The binder, a nanobody, covers a patch of a bacterial multi-ubiquitin domain-containing protein. The patch runs from the target's N-terminus, along a strand bearing aromatic residues and the loop after it, to a helix with exposed glutamates.

Target sequence: MPKNHKFKIDNIGYEWPNQFITGKEVREVGPGIPESMDLFLKISGQPGKLVELDERIDLGQPGIEKFYTQESSSDAGNI

Starting nanobody: EVQLVESGGGLVQAGGSLRLSCAASGFTDSKNIRTWYRQAPGKEREWVAAIFSSGLASYADSVKGRFTISRDNSKNTVYLQMNSLKPEDTAVYYCNVLVRPSPGKFEQYWGQGTQVTVSS

The two are predicted to dock like this:
């Protein structure tokens, strides 16, 4: 039996059948991530990295932990 | 009572085409993912293509440009148009639906499979 790749977006778990996933596909798997939000990938021991729409992510690489979103504007919170 | 039924498999010469169908019933989750897998003799089942309820399609590299997944929501049916077939495409093709009944929960359902044989 093939095993789906598991990952999280904003601490909610999802499954995907391919080893590779694009940023666009990540945005579609969940509840729909609007264009006003940036998508980031967290890998163990590394700072979060921005995921572009057409960027291919290897879900089989070691250390994949989660995706998360932030407002895409430069208004980092209360500024 | 989720049921998936594949059809359209058969024997075809290399370079030919086939169209597979997967009729589904028994689920109401609008955010399901419909998927085709295949399993060749002596190999593990591998993912081929997926289509989201939005119509966004995704393909394995080995079939991109040759295979097209589509869906007809009125019939709750997914299709796989396979062109430029190669002997390496010989496999049992399975359809699958991945439904999400609640946050963090996923259920998969499989069809019985349909044989595709591509002769050289």

All structures and binding outcomes here are computed, and none has been measured. Residues are numbered sequentially along each chain, not by an antibody scheme. Every mutation is in the binder, and each variant is made from and compared with the working design, the best so far, which is initially the starting nanobody.

## Tyrosines at 54 and 100

Is p.Ser54Tyr + p.Arg100Tyr worth synthesizing for tighter binding? Ser54 in CDR2 hydrogen-bonds to target Glu28, while Arg100 in CDR3 lies against target Tyr14 and hydrogen-bonds to it.

No, it is predicted to bind far worse. The variant has no reliable docking position. Rigid rings may be unable to reproduce the original hydrogen bonds, though either mutation could be responsible.

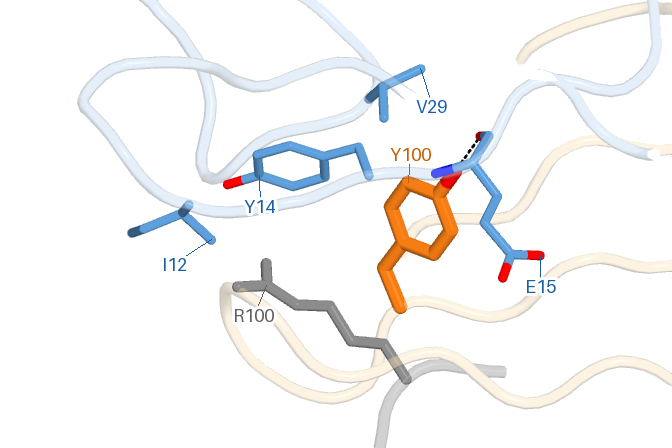
Close-up of p.Arg100Tyr near target Ile12, Tyr14, Glu15 and Val29, with the old side chain gray, the new one orange and target residues blue. Only one of the repeated predictions is pictured each time, with dashes for its possible hydrogen bonds; the discussion ignores those that don't recur across predictions.

## Rings at 52 and 100

Does p.Phe52His + p.Arg100Trp cost any binding? Phe52 in CDR2 rests on target Trp16, Glu25, Glu28 and Val29, and Arg100 engages target Tyr14.

Yes, much of the predicted binding is lost, and the complex cannot be modelled with confidence. Histidine brings polarity to a partly hydrophobic site and tryptophan removes a positive charge, but their effects cannot be separated.

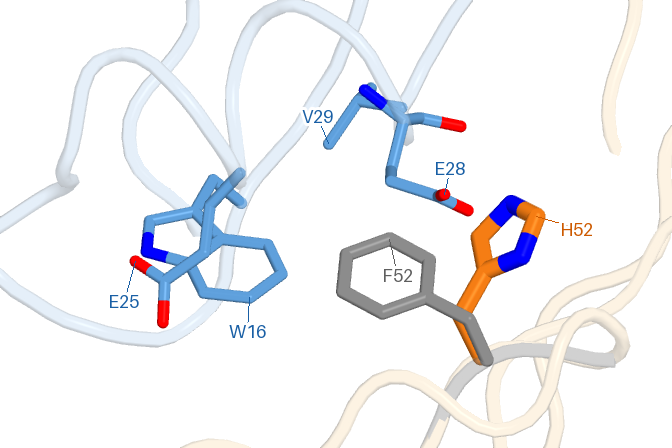
p.Phe52His laid onto the earlier pose, with target Trp16, Glu25, Glu28 and Val29.

## Leucine at 52

How would p.Phe52Leu change the interaction? It replaces the ring lying between target Trp16 and the helix residues Glu25, Glu28 and Val29.

It would greatly strengthen it, by prediction, and this variant becomes the working design. Leu52 touches just Trp16 and Glu28, and binder Lys31 loses its hydrogen bond to the backbone of target Pro31. The lost contacts do not explain a gain; perhaps a smaller hydrophobic side chain lets CDR2 settle more comfortably.

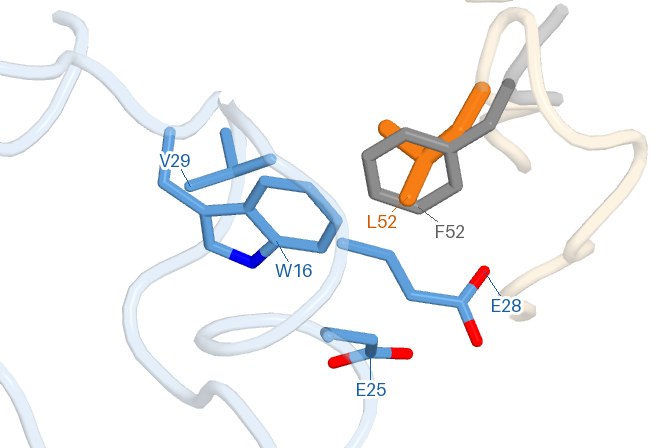
p.Phe52Leu beside target Trp16, Glu25, Glu28 and Val29.

## Two positions in CDR2

Does p.Leu52Glu + p.Ser54Ala improve binding? Leu52 sits against target Trp16 and Glu28, and Ser54 hydrogen-bonds to that same glutamate.

No, the prediction is a large regression, with no dependable binding arrangement. Glu52 would bring negative charge to an acidic helix, and alanine lacks serine's hydroxyl. Either could account for the result.

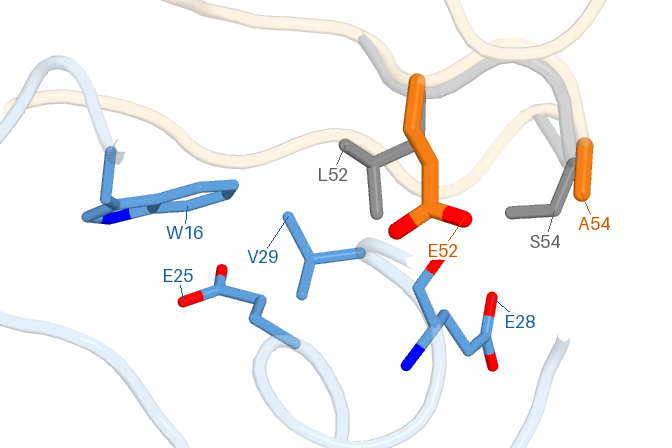
p.Leu52Glu + p.Ser54Ala laid onto the earlier pose, with target Trp16, Glu25, Glu28 and Val29.

## Charges at 31 and 104

Is p.Lys31Arg + p.Gly104Asp harmful or helpful? Lys31 in CDR1 only brushes target Gly30 and Pro31, and Gly104 in CDR3 grazes target Ile12 and Gly13.

Neither, apparently: predicted binding is about the same, and the mutations are not kept. Arg31 settles against Gly30 and Pro31, Asp104 finds no steady partner, and binder Arg100 gains a hydrogen bond to the backbone of target Gly13. These peripheral changes may matter little, or may offset each other.

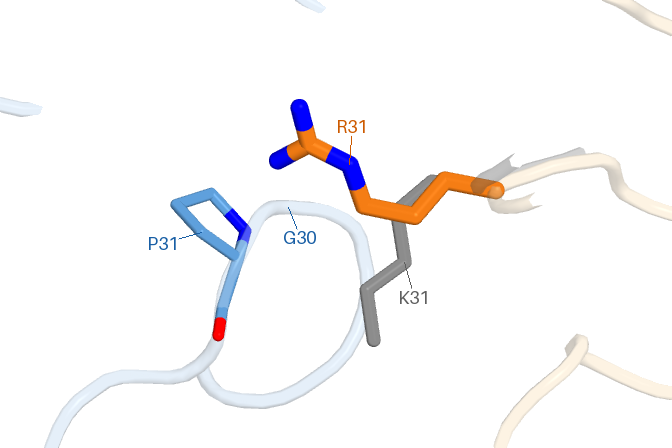
p.Lys31Arg beside target Gly30 and Pro31.

## Methionine at 52

Is p.Leu52Met worth making for tighter binding? The leucine contacts target Trp16 and Glu28.

No, it is expected to bind worse. Met52 also reaches target Glu25 and Val29, as phenylalanine did, while binder Trp110 loses contact with target Pro2. Touching more residues need not mean fitting better, and leucine's compact, branched shape probably suits this space more closely.

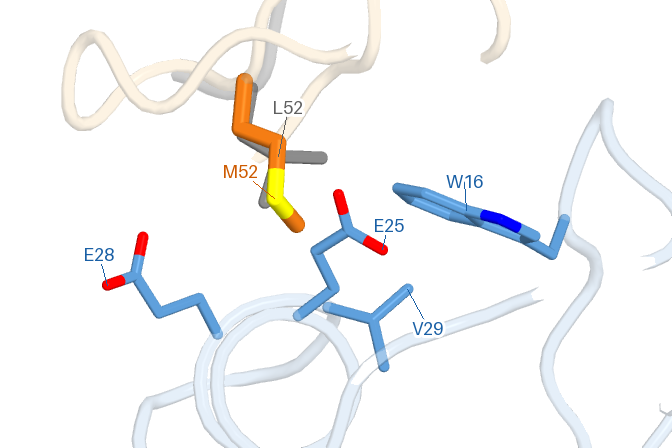
p.Leu52Met beside target Trp16, Glu25, Glu28 and Val29.

## Positions 31 and 108

Does p.Lys31Ile + p.Gln108Glu cost anything in binding? Lys31 skims target Gly30 and Pro31, and Gln108 in CDR3 is only loosely in touch with target Pro2 and Asn4.

No, it gains predicted binding and becomes the working design, with Leu52 retained. Glu108 hydrogen-bonds to Asn4, whereas Ile31 has no lasting target contact. Binder Asn32 gains a hydrogen bond to the backbone of target Val29, Leu52 reaches Val29, and Ser54 nestles against target Glu28, although binder Leu98 eases away from target Glu15. A carboxylate is a good acceptor for asparagine's amide, and the helix contacts suggest closer seating, but neither mutation can be credited alone.

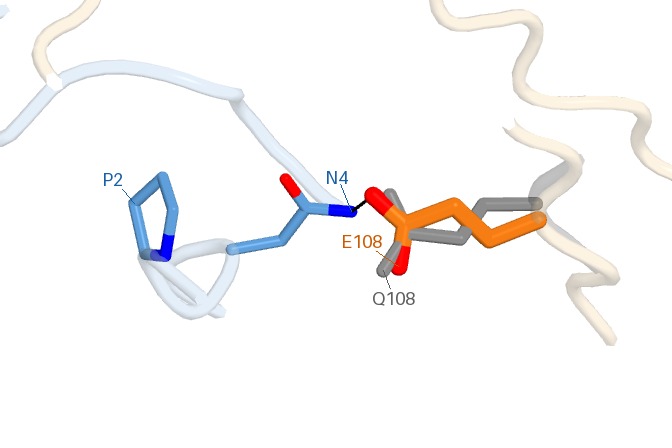
p.Gln108Glu beside target Pro2 and Asn4.

## Positions 58 and 100

How would p.Ser58Thr + p.Arg100Gln change the interaction? Ser58 in CDR2 touches target Trp16 and hydrogen-bonds to target Glu25, while Arg100 lies along target Tyr14.

It would weaken it in the model. Thr58 keeps serine's contacts, but Gln100 only grazes target Gly13 and Tyr14, and binder Thr35 loses touch with target Pro17. The shorter, neutral glutamine is the likelier cause, though it is not tested alone.

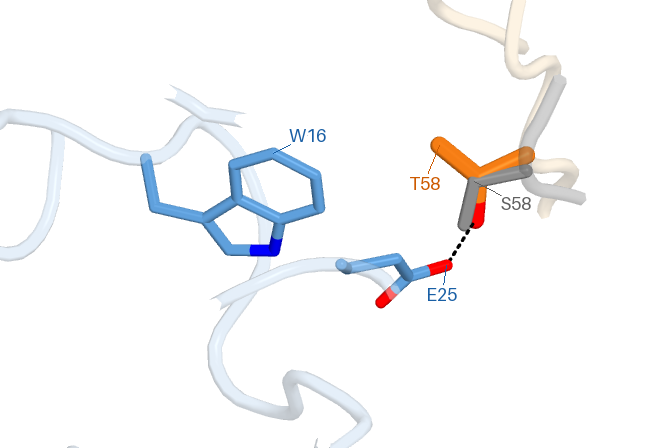
p.Ser58Thr beside target Trp16 and Glu25.

## Leucines at 54 and 58

Is p.Ser54Leu + p.Ser58Leu an improvement in binding? Ser54 hydrogen-bonds to target Glu28, and Ser58 to target Glu25 while touching Trp16.

No, it is a steep predicted regression, and no convincing complex emerges. The pair removes both hydroxyls and sets hydrophobic bulk beside the glutamates, which probably leaves their carboxylates poorly satisfied.

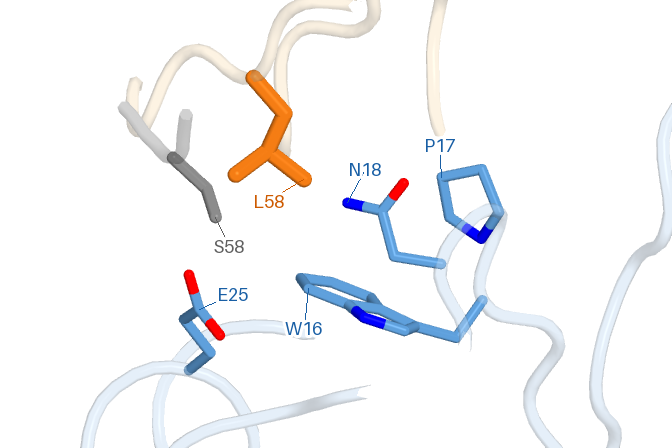
p.Ser58Leu near target Trp16, Pro17, Asn18 and Glu25.

## Arginine at 98

Is p.Leu98Arg harmful or helpful? Leu98 in CDR3 makes only glancing contact with target Asn4 and Glu15.

Very harmful, the prediction suggests, and the binder's placement becomes uncertain. Although arginine could in principle pair with Glu15, it may be too long for the space, or leucine may be needed to support the loop.

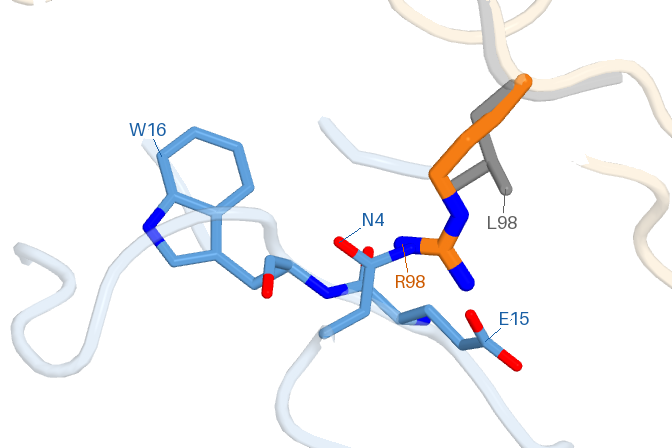
p.Leu98Arg laid onto the earlier pose, with target Asn4, Glu15 and Trp16.

## Hydrophobic residues in CDR3

Would p.Arg100Ile + p.Gly104Leu be worth synthesizing? Arg100 rests on target Tyr14, and Gly104 passes lightly by target Ile12 and Gly13.

No, it is predicted to bind much more weakly, with no well-defined pose. Isoleucine lacks arginine's reach and charge, both useful against an aromatic ring, and leucine may crowd the loop at 104. Either may be at fault.

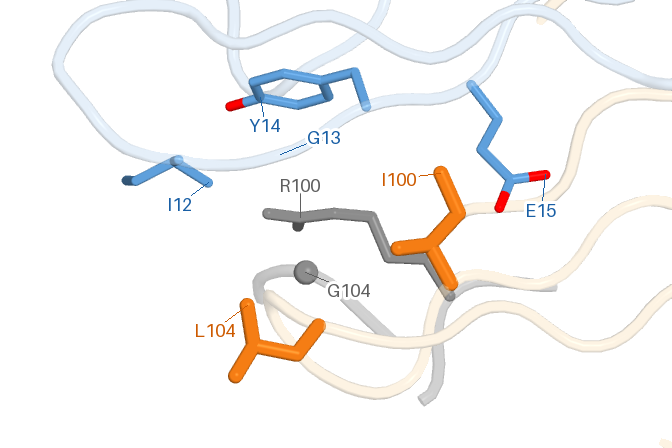
p.Arg100Ile + p.Gly104Leu laid onto the earlier pose, with target Ile12, Gly13, Tyr14 and Glu15.

## Arginine at 33

Does p.Ile33Arg carry a cost in binding? Ile33 in CDR1 presses on target Trp16 and Pro17.

Yes, computed binding falls sharply, and the variant cannot be placed reliably. These target rings offer a nonpolar surface in the middle of the interface, where a long, charged side chain is probably hard to bury.

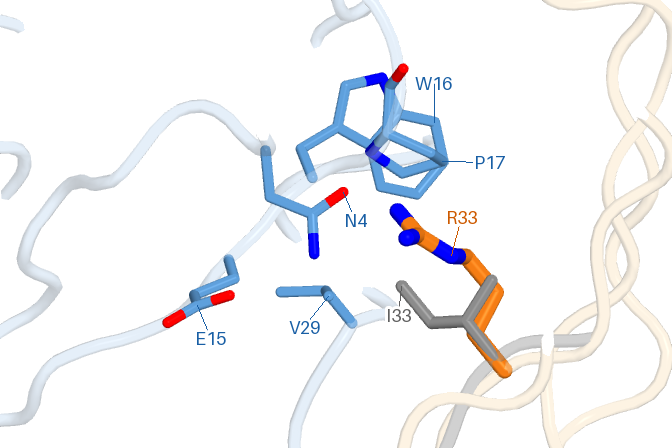
p.Ile33Arg laid onto the earlier pose, with target Asn4, Glu15, Trp16, Pro17 and Val29.

## Positions 33 and 50

What would p.Ile33Val + p.Ala50Asp do to the interaction? Ile33 covers target Trp16 and Pro17, and Ala50 in CDR2 just reaches Pro17.

It would weaken it greatly, according to a prediction that yields no trustworthy pose. Valine may leave a gap, and aspartate may bury a charge beside the proline. The pair does not show whether valine alone would be tolerated.

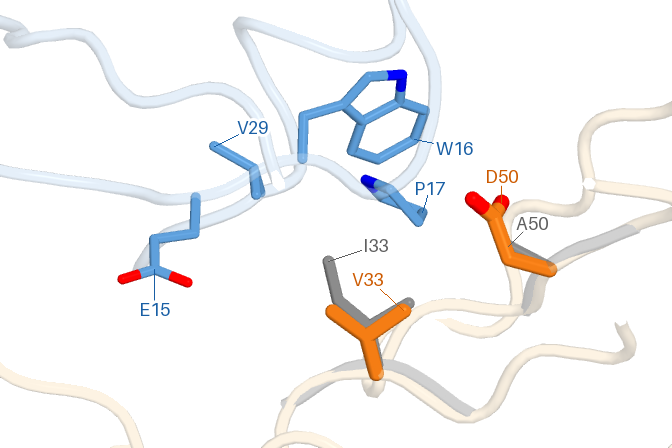
p.Ile33Val + p.Ala50Asp laid onto the earlier pose, with target Glu15, Trp16, Pro17 and Val29.

## Positions 54 and 106

Does p.Ser54Asn + p.Phe106Met represent an improvement? Ser54 bonds to target Glu28, and Phe106 in CDR3 spreads over target Gly13, Tyr14 and Glu15.

No, modelled binding regresses badly, leaving the geometry unresolved. Asparagine can donate a hydrogen bond but is larger than serine, and methionine lacks a flat face to lay on the strand. Their shares of the loss are unknown.

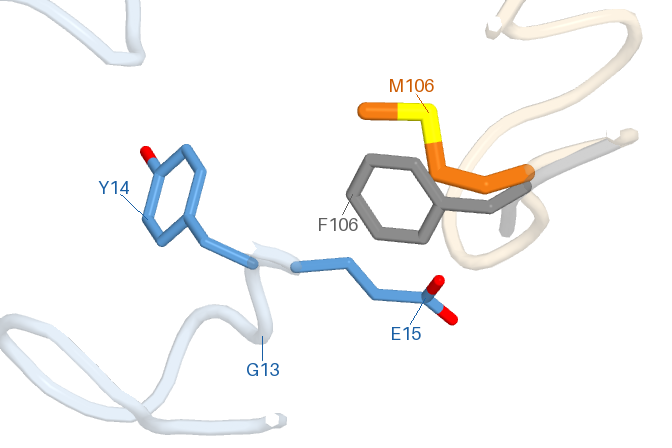
p.Phe106Met laid onto the earlier pose, with target Gly13, Tyr14 and Glu15.

## Positions 52 and 56

Is p.Leu52Phe + p.Leu56Glu helpful or harmful? Leu52 touches target Trp16, Glu28 and Val29, while Leu56 in CDR2 leans on target Lys24, Glu25 and Glu28.

Severely harmful in the prediction, which finds no credible docking. Phenylalanine has already fared worse than leucine at 52, and Glu56 may be repelled by the helix glutamates despite the nearby lysine.

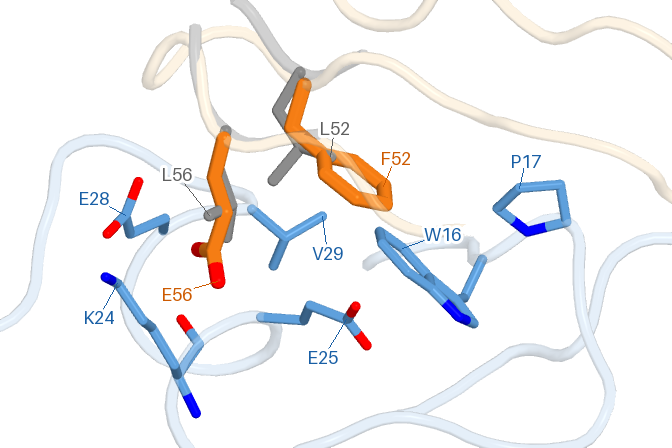
p.Leu52Phe + p.Leu56Glu laid onto the earlier pose, with target Trp16, Pro17, Lys24, Glu25, Glu28 and Val29.

## Phenylalanine at 54

Is p.Ser54Phe worth synthesizing if the goal is tighter binding? Ser54 sits against target Glu28 and hydrogen-bonds to it.

No, it is expected to bind far worse, and its position on the target is unclear. Here the mutation at 54 stands alone. Together with the earlier pairs, it suggests that this site needs both a small size and a hydroxyl.

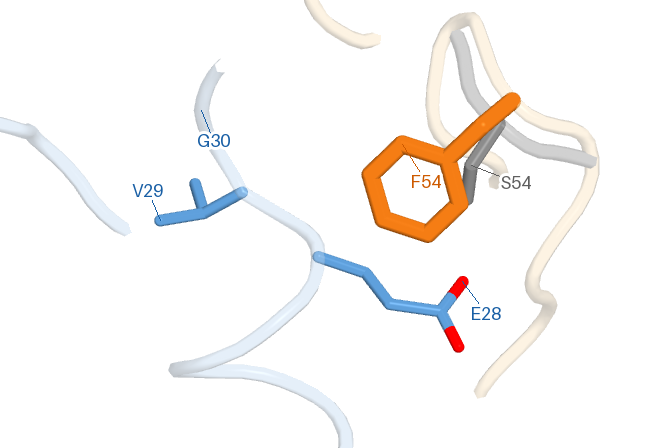
p.Ser54Phe laid onto the earlier pose, with target Glu28, Val29 and Gly30.

## Proline at 35

Does p.Thr35Pro cost any binding? Thr35, at the end of CDR1, rests against target Pro17.

Yes, the predicted loss is large. Pro35 scarcely meets Pro17, binder Asn32 loses its hydrogen bond to target Val29, Leu52 leaves Val29, and framework Arg45 leaves target Met1. Proline restricts the backbone and lacks an amide hydrogen, so a distorted binder strand could explain such scattered losses.

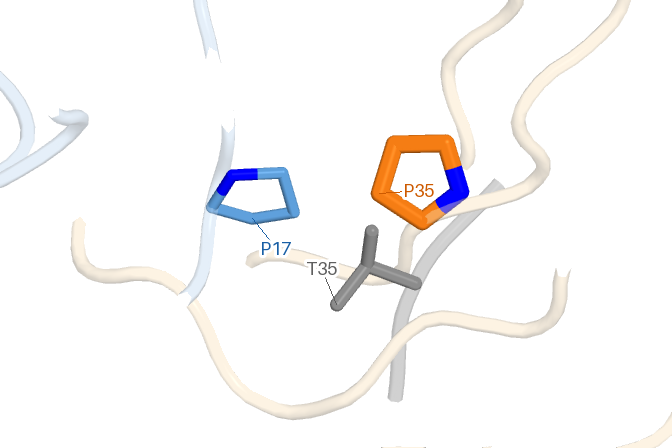
p.Thr35Pro beside target Pro17.

## Arginine at 104

How would p.Gly104Arg alter the interaction? Gly104 lies at the rim, lightly touching target Ile12 and Gly13.

It would weaken it substantially, by prediction, leaving no clear bound arrangement. Glycine does not seem essential, since the variant containing Asp104 held level. Arginine's length or positive charge may be the problem, though the contacts do not settle this.

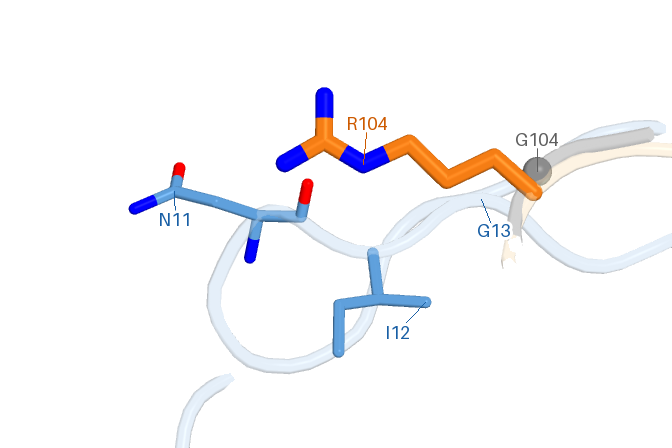
p.Gly104Arg laid onto the earlier pose, with target Asn11, Ile12 and Gly13.

## What the predictions favor

The best design carries p.Lys31Ile + p.Phe52Leu + p.Gln108Glu. It is predicted to bind far better than the starting nanobody, and its modelled interface is moderately confident.

Final nanobody: EVQLVESGGGLVQAGGSLRLSCAASGFTDSINIRTWYRQAPGKEREWVAAILSSGLASYADSVKGRFTISRDNSKNTVYLQMNSLKPEDTAVYYCNVLVRPSPGKFEEYWGQGTQVTVSS

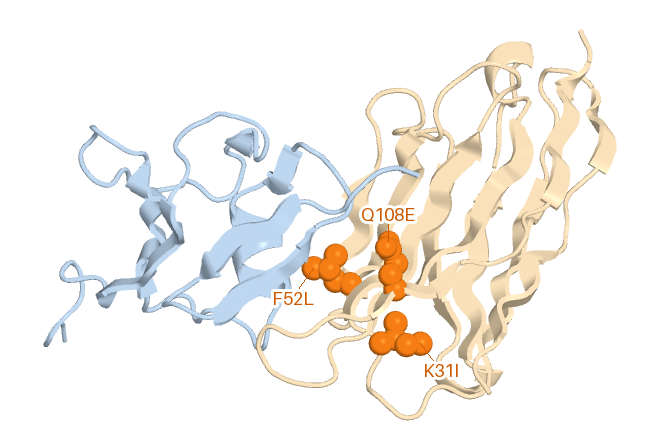
The whole final complex, with the target pale blue, the binder pale orange and side chains that differ from the start as orange spheres.

Around target Trp16, Pro17 and Val29, the predictions favor compact, uncharged binder residues: Ile33, Thr35 and especially Leu52, which outperforms phenylalanine and methionine. On the acidic helix they favor small hydroxyl donors, Ser54 for target Glu28 and Ser58 for target Glu25, with Leu56 alongside.

Along the target strand, the favored design keeps the long, positive Arg100 on Tyr14 and the flat Phe106 across Gly13 to Glu15, though these are changed only in pairs. Binder Glu108 supplies an acceptor for target Asn4, and Asn32 bonds to the backbone of target Val29. The framework contributes too, untested by mutation: Tyr37, Arg45 and Trp110 cover the target's N-terminus, Trp47 meets target Pro17 and Asn18, and Asp61 forms a salt bridge with target Arg56.

The predictions argue against bulk at binder position 54, proline at 35, and arginine at 33, 98 or 104. Less certainly, because the evidence comes from pairs, they also argue against acidic residues at 50, 52 or 56, near the target's nonpolar center and helix glutamates.